The target is a single-stranded DNA-binding protein from Hyphomicrobiales.

Target sequence: MFHASVYGRIGQDPVQRTSAAGNTWATASIACDIASEGGPPLWLSIVAFGKIAELLLRHDKGDLLSISGKLQVNRWRDRDGNQREQLQIIADTVISARTVRPAGGRKRQQPREEQQLNLA

Starting nanobody, numbered sequentially along the chain: QVQLQESGGGLVQAGGSLRLSCAASGTISIPLARGWYRQAPGKERELVAGIVINGSTNYADSVKSRFTISRDNAKNTVYLQMNSLKPEDTAVYYCAADTVRGEDLTYWGQGTQVTVSS

Predicted complex (target, then binder):
Amino acid sequence: MFHASVYGRIGQDPVQRTSAAGNTWATASIACDIASEGGPPLWLSIVAFGKIAELLLRHDKGDLLSISGKLQVNRWRDRDGNQREQLQIIADTVISARTVRPAGGRKRQQPREEQQLNLA
Amino acid sequence: QVQLQESGGGLVQAGGSLRLSCAASGTISIPLARGWYRQAPGKERELVAGIVINGSTNYADSVKSRFTISRDNAKNTVYLQMNSLKPEDTAVYYCAADTVRGEDLTYWGQGTQVTVSS
């Protein structure tokens, strides 16, 4: 069993879908810096269900967040017949400024502290 | 490509039981979500039962106490145990599965007929 935690940037706005099981789920990609200076990032796929999907969907392209969950490797053959694989996290935890922000600011209703805290 | 193969359909008397199987091939990965759907003549296809990769399940109200979805991930197979069958359960039953890749497609089996006689 591989459980992983990663920190990085969302590559595109998360996507909400209805799954084949009839429930709401969300998908995203995250770019994690793993190289010494100047190398390309490691891209991971994120999948989330239920409340974790709702948390993920609060984020936008470029947001920094931590994702924890079960790591797996997806493998498939693309349209050209080439074998492809991706690292994928079935998320059980999403942590960012949008999920751990202190109560008591003024700013879901207004963007004061929340704008200031979006990076925390 | 992912291929889904249903089996286990047939003719059964009301009150009887059937077990449907859906095996996935063409992938090593377990699908992220799997479901059973059914379509009776003249009706829209409807969800019957679903299971996501984390084990959570979802059932249509009409089948909730009678049908059970389960899985064997070592065989990449999902099952639908159908008990206390009624004529209203007569339909073609389809297996569906999601994977998350660049194409984000739901894959469907060809269906298996279930007929429940009075």

The structures described here are computed rather than measured, so every statement about binding is a prediction.

The first round makes two changes to the nanobody, V52I in CDR2 and L105I in CDR3, and the variant ranks higher than the starting design. I52 rests against target F49 as the valine did, while the neighbouring binder residue I53 loses its contact with that ring. Position 105 makes no lasting contact with either side chain. The extra carbon at 52 may suit the aromatic surface, but the contacts do not clearly explain the gain. This variant becomes the template for further changes.

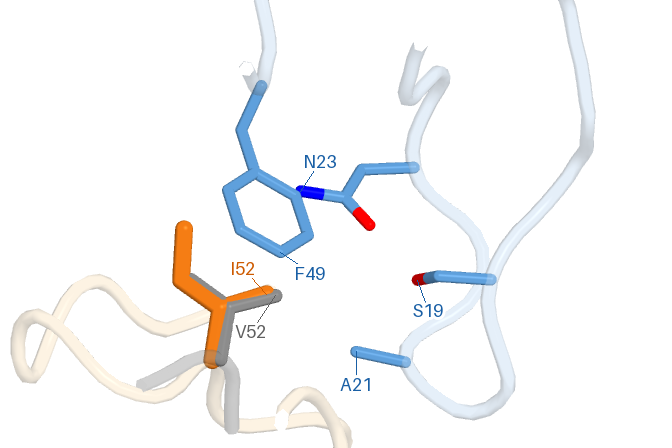
V52I is shown near target S19, A21, N23 and F49, with the old side chain in gray, the new one in orange and target residues in blue. These views use one predicted model apiece and draw its polar contacts as dashes; a bond that most other predictions lack is treated as absent in the text.

With L32V and R34G in CDR1 and R101K in CDR3, the design is predicted to bind more weakly, and the template stands. V32 keeps the leucine's contacts with target W25 and V47 and adds F49, while position 34 stays at the fringe of target A20 and A21. K101 only grazes target W76, which the arginine lay against. Elsewhere, binder D104 loses its salt bridge to target R17, and binder I30 and I105 gain contacts with target Q72 and W25, respectively. Looser packing at W76 or a more flexible CDR1 could contribute, but neither is tested alone.

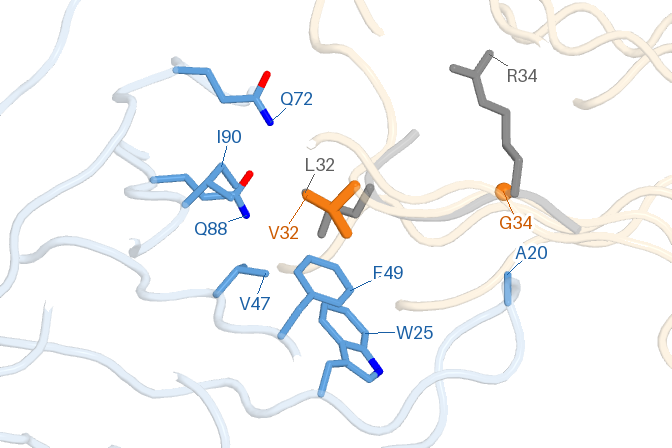
L32V and R34G are shown with target A20, W25, V47, F49, Q72, Q88 and I90.

The next round combines L32Y, I53R in CDR2 and D104S in CDR3, and comes out behind in the prediction. The nanobody settles in a different position. Y32 meets target F49 instead of W25 and V47, and R53 gives up the isoleucine's contact with target I90. S104 touches target R17 and W25 but cannot form the salt bridge. Binder I52 also leaves F49, and binder D98 leaves W25. A bulky ring and a charge plausibly fit this hydrophobic face less well than the aliphatic residues they replace. None of the changes is kept.

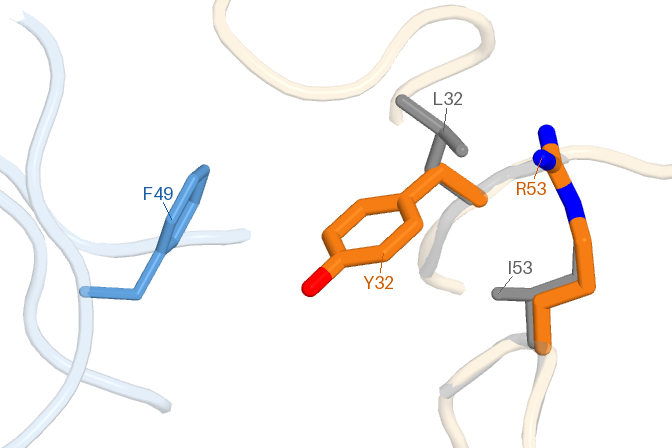
L32Y and I53R are shown near target F49, with the old binder laid onto the new pose.

R101L, E103R and D104A, all in CDR3, give a design that is predicted to bind more tightly. L101 retains the contact with target W76 and adds N74, suggesting that a nonpolar side chain sits well beside the indole ring. A104 still touches target R17, though without the aspartate's salt bridge, which therefore appears dispensable here. Position 103 stays clear of the target before and after. The gain belongs to the changes as a group, and all are carried into the new template.

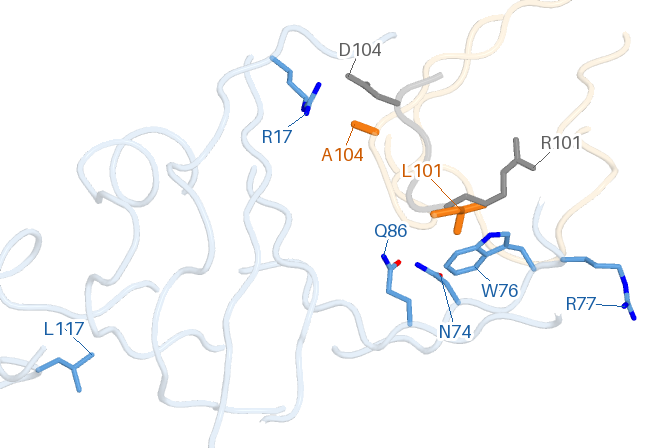
R101L and D104A are shown with target R17, N74, W76, R77, Q86 and L117.

Pairing the reversion I52V with L101A leaves the ranking about level. In the current template, I52 reaches target N23 as well as F49, and the valine keeps only F49. A101 holds on to target W76 but not N74, and binder S29 loses its hydrogen bond to N74. New contacts from binder A33 to target F49 and from binder A104 to target W25 may compensate. Smaller nonpolar residues seem tolerated at this pair of positions, but the template is retained.

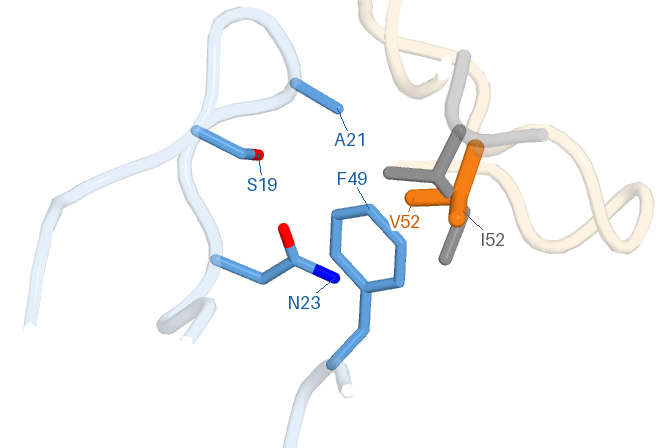
I52V is shown with target S19, A21, N23 and F49.

A variant carrying R34M, S56D in CDR2 and R103P ranks lower and is set aside. M34 remains marginal to target A20 and A21, and positions 56 and 103 form no persistent contact in either design. The contacts do not account for the result, although proline could restrict the shape of CDR3.

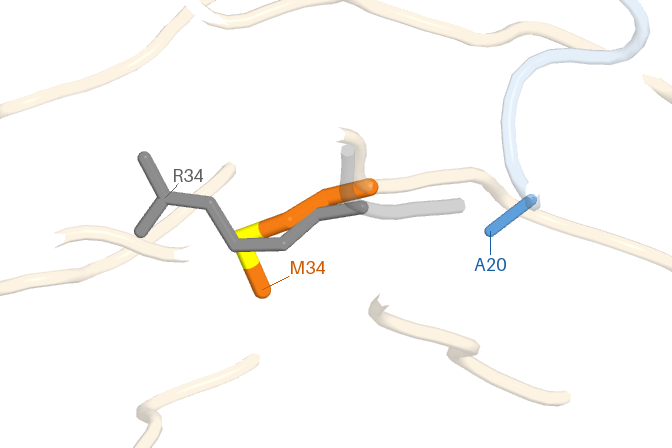
R34M is shown beside target A20.

G35M in CDR1, together with T99Y and V100S in CDR3, is predicted to bind much more weakly. M35 only brushes target A20 and A21, and Y99 does the same at W25. S100 preserves the valine's contact with target W25 and its backbone hydrogen bond to Q88. The nanobody as a whole moves, however. Binder residues 27 to 29 gain contacts with target R75, while binder D98 loses S19 and A20, including its hydrogen bond to the A20 backbone. Added bulk may displace D98 from this target loop. The template stays as it is.

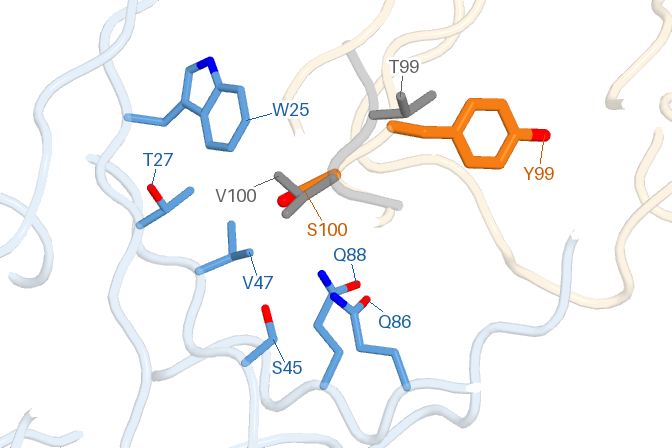
V100S and T99Y are shown with target W25, T27, S45, V47, Q86 and Q88.

Two conservative changes, I51V in CDR2 and V100T, put the design behind the template, and both are dropped. Position 51 has only glancing contact with target A21 either way. T100 still lies against target W25, and a side-chain hydrogen bond to Q88 replaces the backbone one. A hydroxyl may be less welcome than a methyl group in this environment, though the shorter residue at 51 could also be responsible.

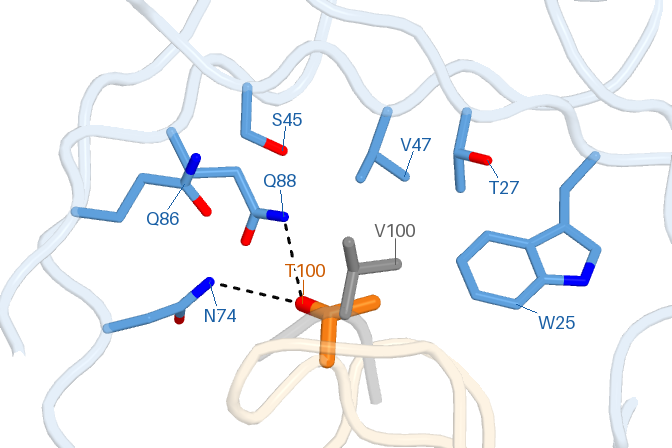
V100T is shown with target W25, T27, S45, V47, N74, Q86 and Q88.

The round with L32F and the CDR3 change A96G ranks far lower. F32 keeps target V47 and reaches F49 but loses W25, the residue that tyrosine also left. Position 96 remains peripheral to target A20, and binder G102 gains a backbone hydrogen bond to target Q86. An aromatic ring may not fit where leucine bridges W25 and V47, and glycine may loosen the base of CDR3. The template is unchanged.

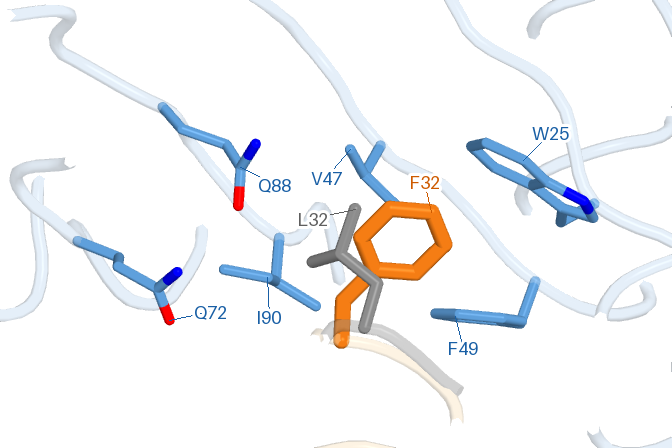
L32F is shown with target W25, V47, F49, Q72, Q88 and I90.

After S29E and R34F in CDR1 and L101V in CDR3, predicted binding is much weaker, so the variant is discarded. E29 touches target N74 without the serine's hydrogen bond, and V101 keeps target W76 but loses N74. F34 stays on the edge of target A20 and A21, and binder A104 gains target W25. Similar losses at N74 accompanied L101A with little effect, so they are unlikely to be the whole explanation. The size or charge of glutamate may add a cost.

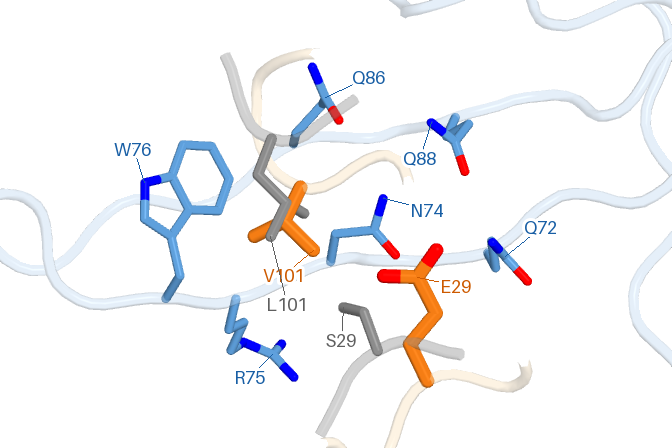
L101V and S29E are shown with target Q72, N74, R75, W76, Q86 and Q88.

L32W with D98L in CDR3 comes out far behind, and neither is adopted. The prediction cannot place this nanobody reliably, so its new contacts are unknown. In the template, L32 lies against target W25 and V47, while D98 sits among S19, A20 and W25 and hydrogen-bonds to the A20 backbone. A leucine side chain cannot make that bond, and tryptophan may be too large for position 32.

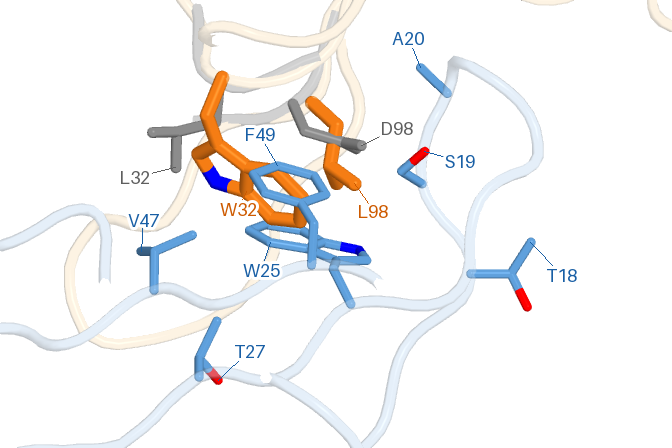
L32W and D98L are shown with target T18, S19, A20, W25, T27, V47 and F49, with the variant laid onto the template's pose.

Combining A33W in CDR1 with D98I also ranks far below the template, which is kept. The binding geometry is again uncertain. Isoleucine removes the carboxylate that bonds to target A20, and tryptophan adds a large ring where alanine only skirted target S19, A20, A21 and F49. The shared loss of D98 in this round and the previous one suggests that it matters, but each also introduces a tryptophan that could cause crowding.

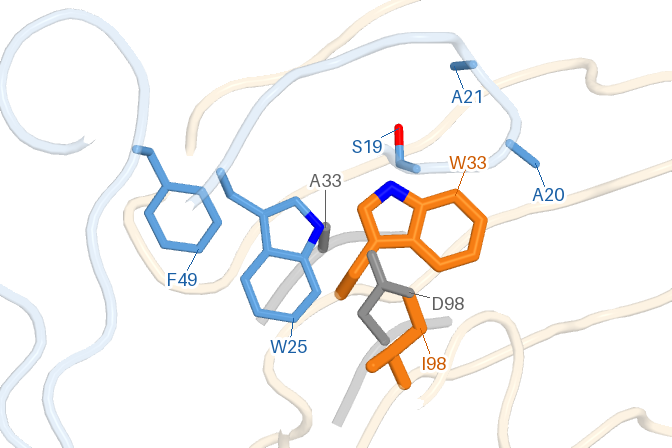
D98I and A33W are shown with target S19, A20, A21, W25 and F49.

The variant with T27D and G35W in CDR1 and G102I in CDR3 is predicted to bind far more weakly and is not carried forward. No dependable placement emerges for it. The original residues make only light contact: T27 with target R75, G35 with A20, and G102 with W76 and Q86. The glycines may provide clearance or backbone conformations that large residues cannot, which would also fit the round containing G35M.

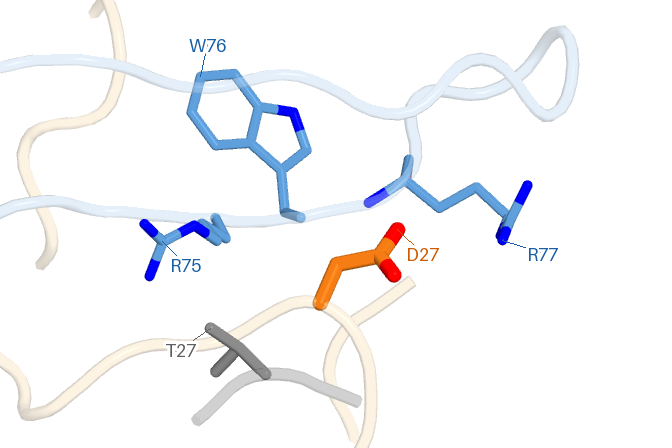
T27D is shown near target R75, W76 and R77, with the variant laid onto the template's pose.

I28D in CDR1, with N54L and S56D in CDR2, comes out ahead in the prediction. Whereas N54 had no lasting contact, L54 lies against target F49 and I90, and binder I53 regains F49. D28 gives up a faint contact with target R75, and position 56 stays off the interface. Fuller coverage of the hydrophobic F49 and I90 patch is the likeliest explanation, although N54L is not tested alone. This variant becomes the template.

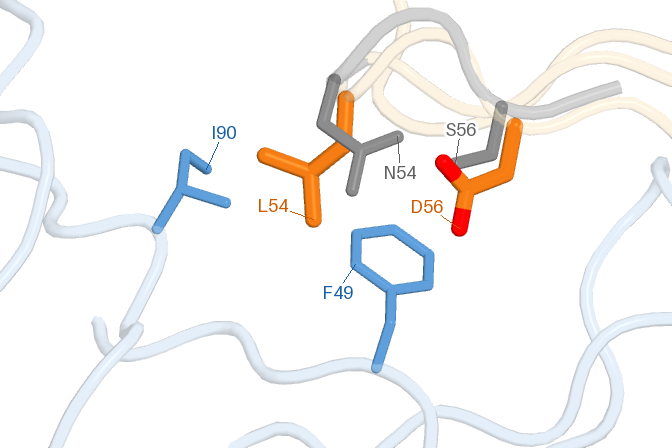
N54L and S56D are shown with target F49 and I90.

With T27Y and I53L, the design ranks much lower, and the template stands. L53 keeps target I90 but loses F49. Y27 lies against target N74, where threonine only skimmed R75. Binder D28 and S29 gain hydrogen bonds to the target backbone at R75 and V73, respectively, while binder V100 loses its backbone bond to target Q88. The added CDR1 contacts may come at the expense of the fit elsewhere, and isoleucine's branching may suit position 53 better than leucine's.

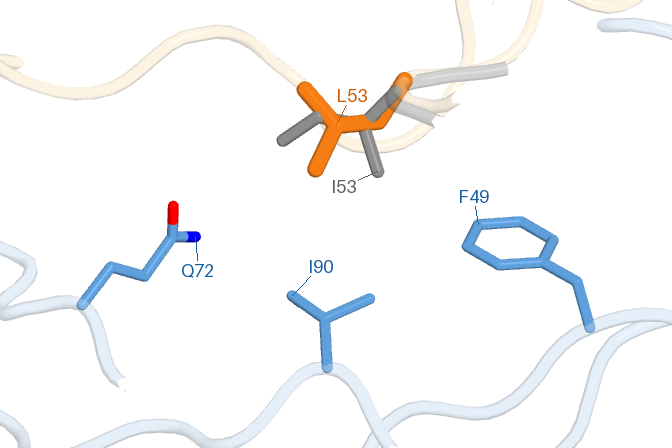
I53L is shown with target F49, Q72 and I90.

R34F, T99L and V100L together leave predicted binding essentially unchanged. F34 remains marginal to target A20 and A21, and position 99 stays away from the target. L100 trades the valine's contacts with target W25 and Q88 for a backbone hydrogen bond to N74. Binder I52, L54 and L101 lose target N23, F49 and N74, respectively, while binder S29 gains a backbone bond to R75 and binder A104 reaches W25. These exchanges appear to balance, and the template is retained. The result also suggests that R34F alone does not explain the earlier drop with S29E and L101V.

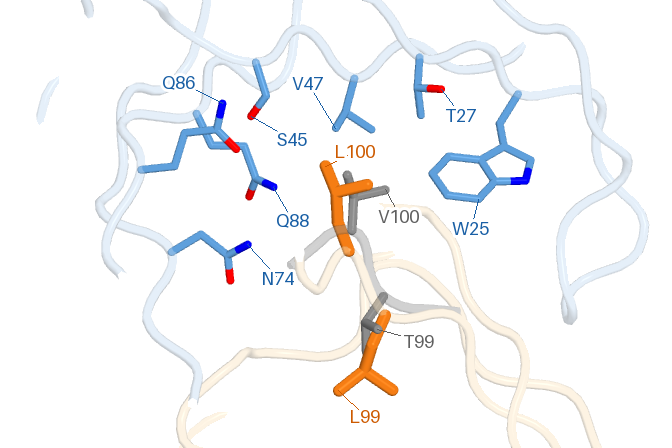
V100L and T99L are shown with target W25, T27, S45, V47, N74, Q86 and Q88.

The best design overall is the template established in round 14, carrying I28D, V52I, N54L, S56D, R101L, E103R, D104A and L105I. It ranks far higher than the starting nanobody, and its interface is predicted with confidence.

Final sequence: QVQLQESGGGLVQAGGSLRLSCAASGTDSIPLARGWYRQAPGKERELVAGIIILGDTNYADSVKSRFTISRDNAKNTVYLQMNSLKPEDTAVYYCAADTVLGRAITYWGQGTQVTVSS

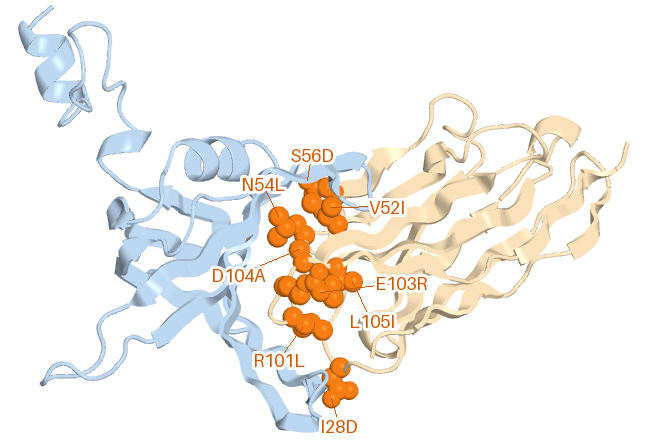
The whole final complex is shown with the target in pale blue, the binder in pale orange and the side chains that differ from the start as orange spheres.

For this target, the predictions favor aliphatic side chains over the exposed hydrophobic residues of its strands. Binder I52, I53 and L54 cover target F49, with the latter two also reaching I90. Binder L32 bridges target W25 and V47, V100 adjoins W25, and L101 lies against N74 and W76. Positions 52, 100 and 101 seem to allow some variation in size, and alanine suffices at 104 beside target R17, without a salt bridge.

The favored polar contacts are mostly with the target backbone. Binder D98 and framework Y37 hydrogen-bond to target A20, and binder N58 to A21, against which framework L47 also rests. Of these, only D98 is varied. Binder S29 adds a hydrogen bond to target N74, and the V100 backbone adds one to Q88.

The predictions argue against aromatic residues at binder position 32, hydrophobic replacements for D98, hydroxyl side chains at 100, arginine or leucine at 53, and bulk at 33, 35 or 102. Each of these is seen only alongside other changes, so the patterns are firmer than the case against any single substitution.